Nanobody substitutions against a Butyricicoccus DUF3783 protein

An exposed aspartate, on a helix that mixes acidic and hydrophobic side chains, was the landmark of this site on the DUF3783 domain-containing protein from Butyricicoccus.

Target: MQVFLFHVPLKTEKQVAQLLRPYGISVRTISREQYTVPLGVLLGLRKAGRMLPSLGLEFAEPMLLMHGLPDDMVDAVLAQLKAAKISIDLKAITTPTNLEWNAMQMYAELRREREKFFANRK

Starting nanobody: QVQLVESVGGLVQPGDSLRLSCAASGPISSFRAMAWFRQVPGKEREFVSHITRSGNTFYADSVEGRFTISRDSAKRTVYLQMNTLAPEDTAAYYCAAARRPVLNPRWPGYYDSWGQGTLVTVSS

In silico complex, binder last:
């Protein structure tokens, strides 16, 4: 059970790690230098192949990724973040499909989905 | 296809309580989460409350402490107990449900089943 954090302050990373430790959930911040590494490689599920060069670009907002959490653990993460008033809009659970993506692709997809959900309010 | 049908809402006075119910046409154990949203005409649909299959609850800041979401799997029903109602609570209230994990309770796109809505009016 793992949680990856992207573009969060060190203080927030430590807070999340401390909240999730009782559940056996490891927490790791992925630096912008690794944003072109496929998520499955970052999780140690696949060997690194031909890698795209890092662009060094930081996200405009934080992102959170959950891997290998059963449903009750997903619910626990969401409840802990809410109770601690930690706001991270961009969240995802790994799937066989998105494990082939890198963090840049995941970030873009989550922002596109958010825009889609709110586009009809006009 | 599971259909969701809200109870009749109503016209109430400030400070009153009202309980909404949402009946499902089939078992609700398959839903990962159920929720209430509300909408004032001309505004975007607003999150009110959310309950997961494991029983964890989430509330919008504007209703926390006044509203309570609950579910009864045997009756295939989710409830919204609304206490201390105020004119700003006037809206159409919608029941919603999701078969997938809801990572952002406030995002209506996570919910794949919706009721038709019921009007709650709090007079001023």

All structures here were computed rather than measured, so read every binding effect as a prediction. Numbering is sequential along each chain, without an antibody scheme.

Initially, the binder's Thr52 and Ser54 met that aspartate, target Asp75, while its Arg32 and Arg53 formed salt bridges with target Asp71. CDR3 covered the target's strand around Lys91 and helix around Phe117. Each mutant was built on and compared with the baseline, the best design so far. Substituted residues always belong to the binder.

The first mutant combined Asn104→His and Tyr110→His in CDR3. Asn104 had hydrogen-bonded to target Lys91 and the Asp89 backbone, while Tyr110 grazed target Lys91 and Phe117. The predicted verdict was detrimental. No reliable pose emerged, though histidine may have been unable to match the amide's hydrogen-bond geometry.

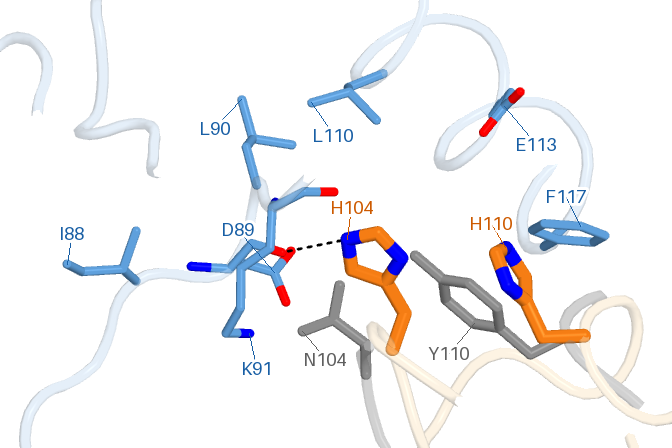
Asn104→His and Tyr110→His near target Asp89, Lys91 and Phe117, with old side chains gray, new ones orange and target residues blue. Only one of the repeated predictions is pictured each time, with dashes for its possible hydrogen bonds; the discussion ignores those that don't recur across predictions.

Leu103→Val and Trp107→Ser changed two CDR3 hydrophobes. Leu103 had nestled against target Met66, Lys91, Ala92 and Ile93, and Trp107 against target Asp89, Arg114, Phe117 and Phe118. The pair was predicted to be strongly affinity-lowering. Placement became uncertain, plausibly because the smaller side chains buried less surface.

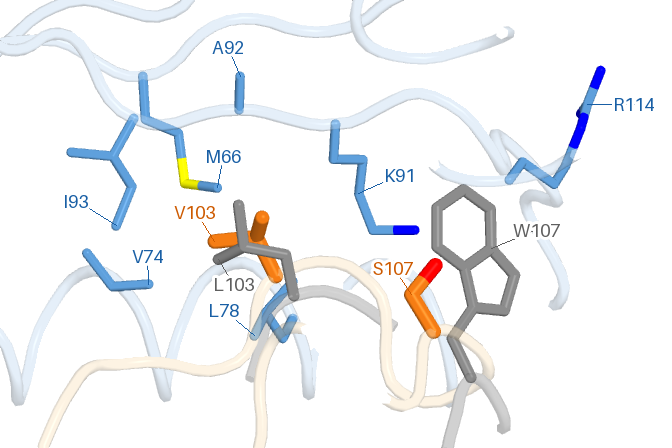
Leu103→Val and Trp107→Ser near target Met66, Ile93 and Arg114.

Thr52→Lys and Ser54→Arg replaced the CDR2 partners of target Asp75, while Trp107→Phe changed the ring against target Phe117. The modeled complex weakened sharply and had no dependable geometry. Despite their complementary charge, the long side chains may not have fitted so close to the helix.

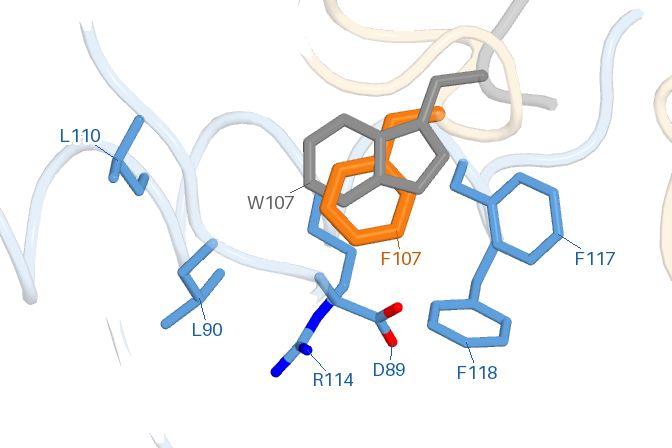
Trp107→Phe near target Asp89, Arg114, Phe117 and Phe118.

Next came Arg53→Asn, Leu103→Phe and Gly109→Tyr, at positions that had bridged to target Asp71, rested on the strands and brushed target Phe117, respectively. The computed verdict was very detrimental. Contacts were unresolved, but a lost charge pair or crowding by the rings could have contributed.

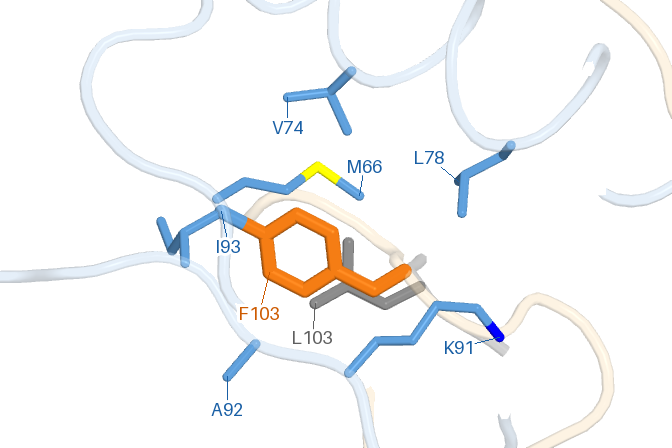
Leu103→Phe near target Met66, Leu78 and Ile93.

Tyr59→Arg, Pro101→Thr and Tyr110→Phe followed. Pro101 had leaned on target Ile93, Tyr59 had skimmed target Lys82, and Tyr110 had lightly met target Lys91 and Phe117. Predicted affinity fell steeply, with no convincing pose. Losing proline's rigid ring may have loosened CDR3.

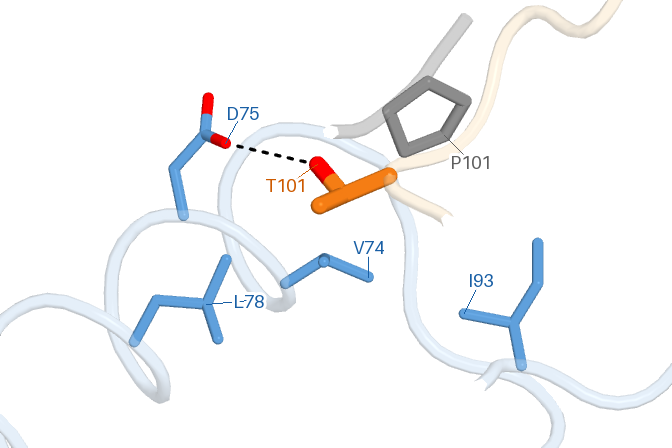
Pro101→Thr near target Val74, Leu78 and Ile93.

Arg32→Phe replaced the CDR1 partner of target Asp71, and Pro105→Glu changed a CDR3 residue with no steady contact. Owing to the pair, the modeled complex strengthened greatly, and this became the baseline. Phe32 lay against target Asp71, Val74 and Asp75, and Glu105 formed a salt bridge with target Lys82. Binder Asn56 also gained a hydrogen bond to target Asp75, and binder Arg45 reached target Lys122. The broader packing, the new charge pair or both could explain the gain.

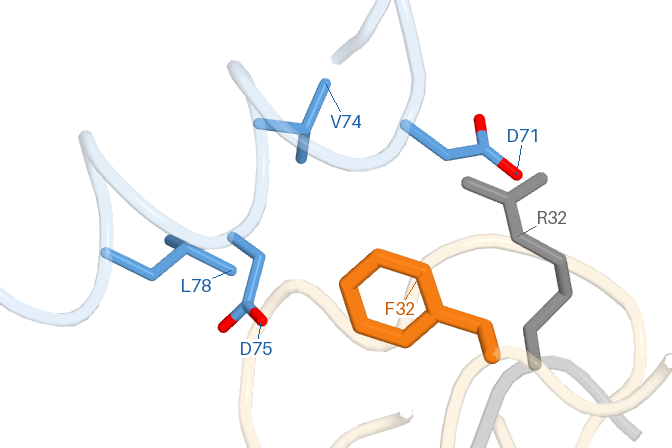
Arg32→Phe near target Asp71, Val74 and Asp75.

Asn56→Phe and Pro108→Gly came next. In CDR2, Asn56 had contacted target Asp75 and Ala79, while Pro108 rested on target Phe118. The prediction was heavily detrimental, and the binder found no trustworthy position. Losing a hydrogen bond while making CDR3 more flexible was a possible cause.

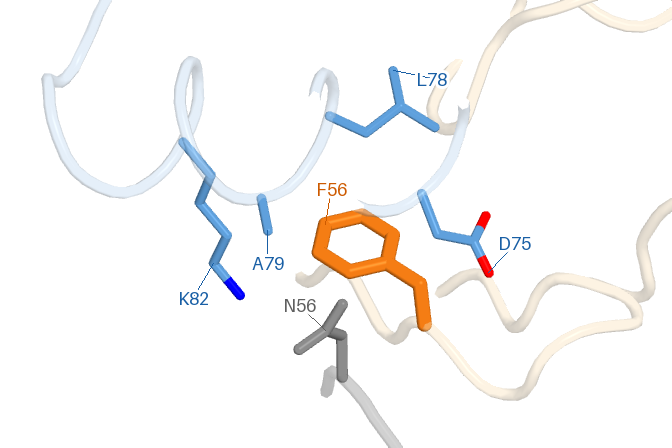
Asn56→Phe near target Asp75 and Ala79.

Pro101→Arg, Pro108→Tyr and Tyr110→Trp enlarged residues that had touched target Ile93, Phe118 and Phe117, respectively. The mutant was computed to be severely affinity-lowering. Its interface was undefined; perhaps the loop could not keep its shape with more bulk and without those prolines.

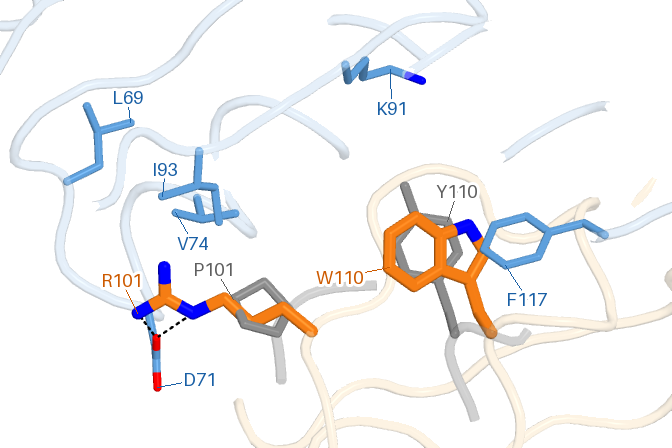
Pro101→Arg and Tyr110→Trp near target Ile93 and Phe117.

Ser54→Pro, Trp107→Asp and Gly109→Ser altered a hydrogen-bond partner of target Asp75 and two residues beside target Phe117. The predicted complex weakened greatly, without a settled pose. Proline lacks serine's hydroxyl, and aspartate probably suited neither the target's aromatic patch nor its nearby Asp89.

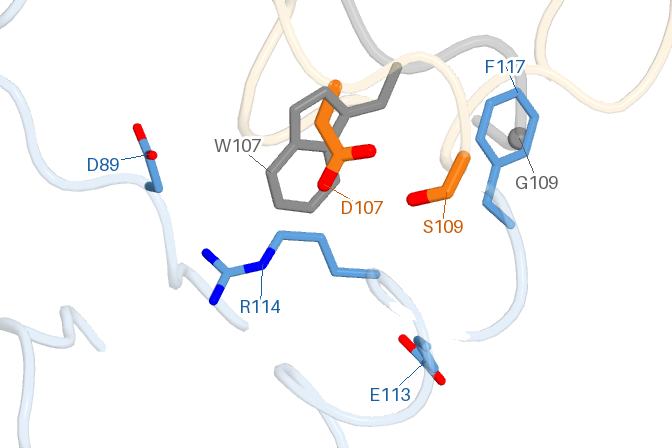
Trp107→Asp and Gly109→Ser near target Asp89, Arg114 and Phe117.

Phe32→Arg restored the original CDR1 residue alongside Trp107→Ile and Tyr110→Pro. Phe32 had covered target Asp71, Val74 and Asp75, and both CDR3 rings had pressed on target Phe117. The modeled effect was very detrimental. No credible arrangement emerged, possibly because both CDR3 rings were gone.

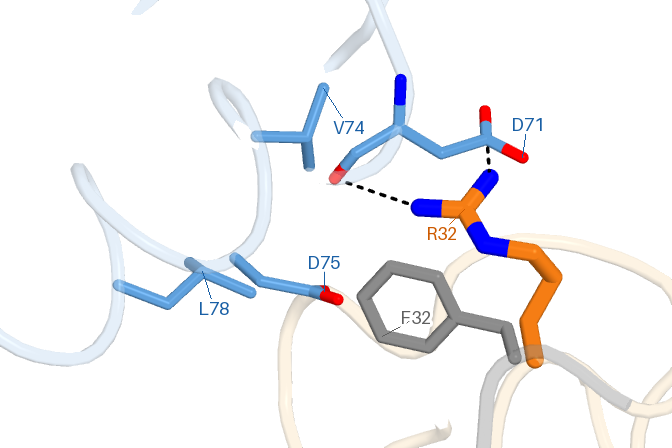
Phe32→Arg near target Asp71, Val74 and Asp75.

Asn56→Tyr and Tyr110→Gly changed a hydrogen-bond donor to target Asp75 and a ring against target Phe117. Expected affinity dropped substantially. Tyr56 lay along target Asp75, Ala76 and Ala79, but Gly110 made no lasting contact. Binder Ser54 and Phe58 gained packing on the helix, while Phe32 lost target Val74 and Asp75, and binder Arg45 lost target Lys122. Removing the ring at 110 may have outweighed the gains.

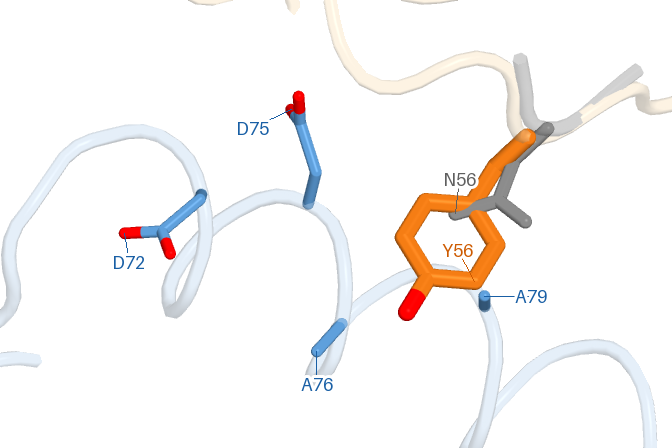
Asn56→Tyr near target Asp75, Ala76 and Ala79.

Thr52→Ser, Asn56→Tyr and Phe58→Leu all sat in CDR2, where Thr52 and Asn56 had hydrogen-bonded to target Asp75 and Phe58 had leaned on target Lys82. With these, the modeled complex strengthened, and all three entered the baseline. Ser52 kept its hydrogen bond, Tyr56 covered target Asp75 and Ala79, and Leu58 stayed on target Lys82. Binder Ser54 gained target Asp72 and binder Arg100 bridged to target Glu113, although Phe32 lost its packing. CDR2 may have seated better on the helix. Since the preceding mutant also had Tyr56, its loss more likely reflected Gly110.

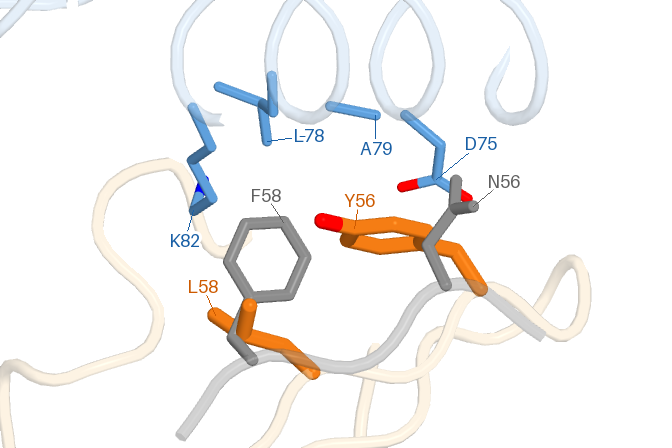
Asn56→Tyr and Phe58→Leu near target Asp75, Ala79 and Lys82.

Asn104→Asp and Arg106→Gly changed the amide bonded to target Asp89 and Lys91 and an arginine with no regular partner. The computed verdict was strongly detrimental. Neither new residue held a contact, binder Trp107 lost target Asp89, and binder Tyr110 lost target Phe117. Aspartate's side chain cannot donate a hydrogen bond to a backbone carbonyl, which may have released the loop.

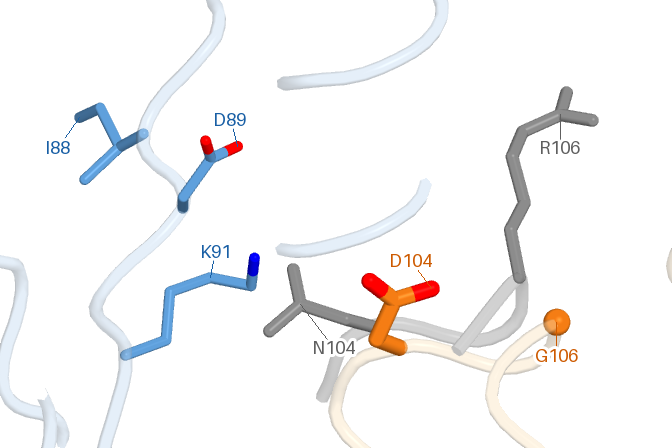
Asn104→Asp and Arg106→Gly near target Ile88, Asp89 and Lys91.

Arg53→Leu, Tyr56→Val and Leu103→Ala shortened side chains that had met target Asp71, Ala79 and the strands, respectively. This was predicted to be markedly affinity-lowering. The pose was unreliable, with the missing salt bridge and reduced packing both plausible causes.

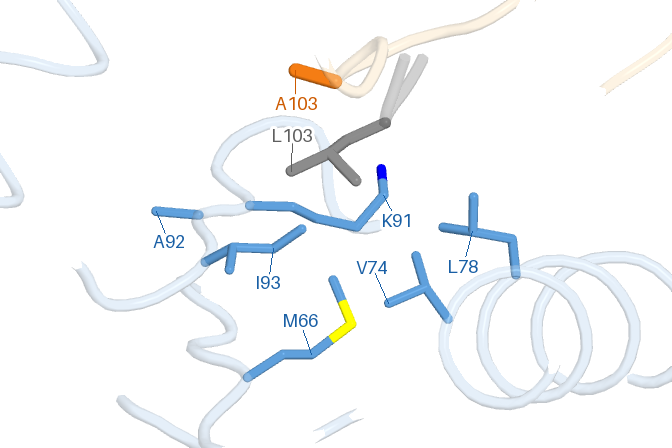
Leu103→Ala, laid onto the baseline pose, near target Met66 and Ile93.

Leu103→Ile, Asn104→Asp and Gly109→Asp replaced two residues bonded to target Lys91 and a glycine just touching target Phe117. The computed complex weakened drastically, leaving contacts uncertain. The added carboxylates may have been repelled near target Asp89 and Glu113.

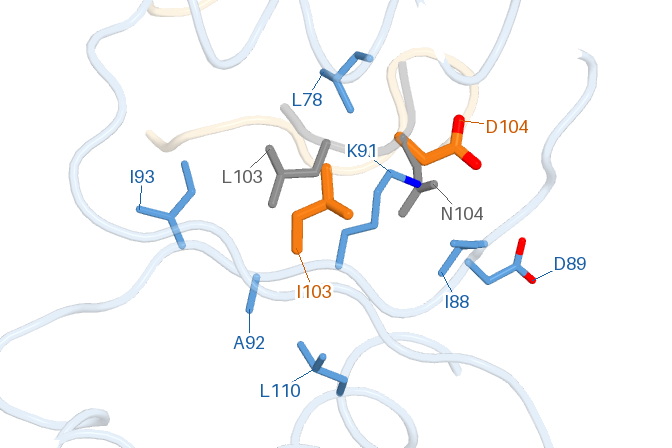
Leu103→Ile and Asn104→Asp, laid onto the baseline pose, near target Asp89, Lys91 and Ile93.

Ser52→Gln and Tyr56→Arg changed partners of target Asp75, and Pro108→Leu a residue by then without steady contact. The predicted verdict was very detrimental, with no clear binding mode. Like lysine earlier, glutamine may have been too long for position 52.

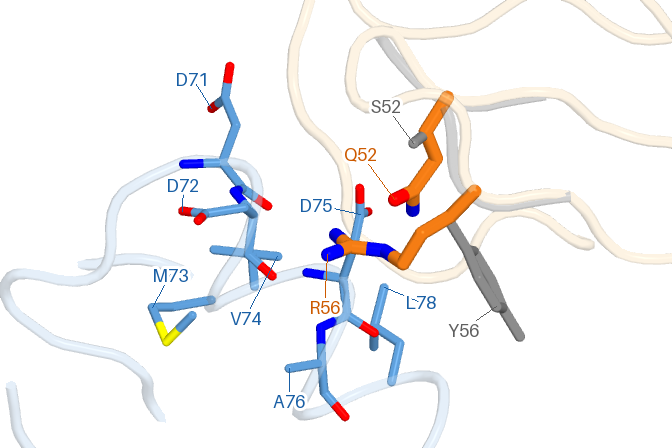
Tyr56→Arg and Ser52→Gln, laid onto the baseline pose, near target Asp71, Asp72 and Asp75.

Leu103→Arg and Tyr110→Arg put charges where the binder had touched the target's strands and Phe117. Modeled affinity fell sharply. No firm pose resulted, perhaps because burying arginine beside target Met66 and Ile93 was costly.

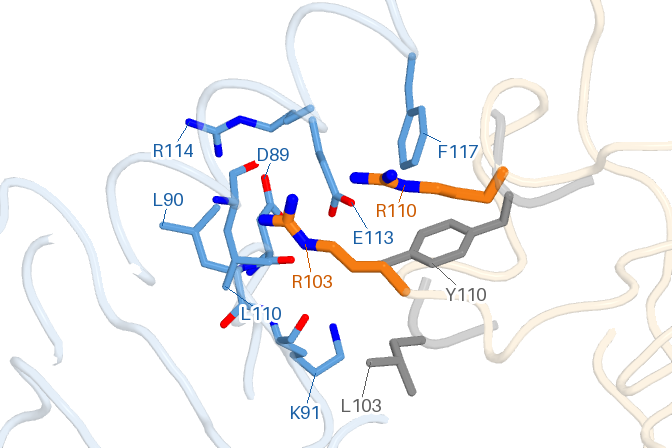
Leu103→Arg and Tyr110→Arg, laid onto the baseline pose, near target Lys91, Glu113 and Phe117.

Arg53→Asn, Leu103→Trp and Trp107→Lys replaced partners of target Asp71, the strands and the patch around target Phe117, respectively. The predicted complex weakened severely and could not be placed reliably. Tryptophan may have overfilled the leucine's niche, while lysine would have faced like-charged target Arg114.

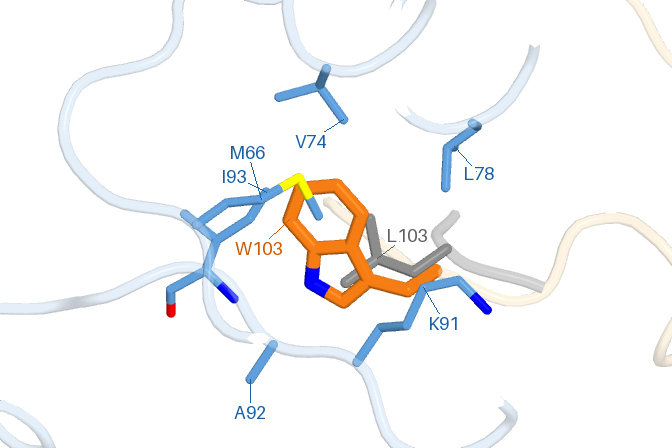
Leu103→Trp, laid onto the baseline pose, near target Met66, Leu78 and Ile93.

The best design carried Arg32→Phe, Thr52→Ser, Asn56→Tyr, Phe58→Leu and Pro105→Glu. It was predicted to be far better than the start, with moderate confidence in its interface.

Final nanobody: QVQLVESVGGLVQPGDSLRLSCAASGPISSFFAMAWFRQVPGKEREFVSHISRSGYTLYADSVEGRFTISRDSAKRTVYLQMNTLAPEDTAAYYCAAARRPVLNERWPGYYDSWGQGTLVTVSS

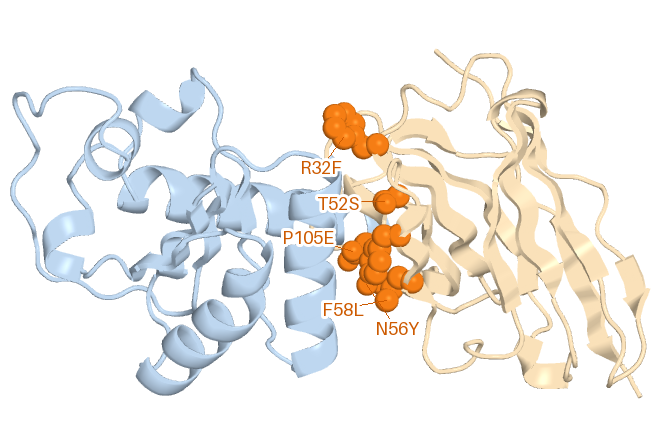
The final complex, with the target pale blue, the binder pale orange and side chains that differ from the start as orange spheres.

No substitution was tested alone, so preferences at single positions remain inferences. In CDR3, the predictions favored Leu103 against the target's strands, with its backbone bonded to Lys91, flanked by Pro101 on target Ile93 and the neutral amide of Asn104 at target Asp89 and Lys91. They also favored the aromatic Trp107 and Tyr110 around target Phe117.

Along the acidic helix, they favored small hydroxyl side chains at binder 52 and 54 for target Asp75, with Tyr56 and Leu58 packing alongside. Phe32 arrived in a favorable pair, but the final contacts did not explain its role. Complementary charges completed the interface, with binder Arg53, Glu105, Arg100 and framework Glu44 meeting target Asp71, Lys82, Glu113 and Arg121, respectively. The predictions argued against long side chains at 52, removing the charge at 53, and resizing or charging 103 and 107; every mutant that altered binder 101, 103, 104, 107 or 110 fared worse.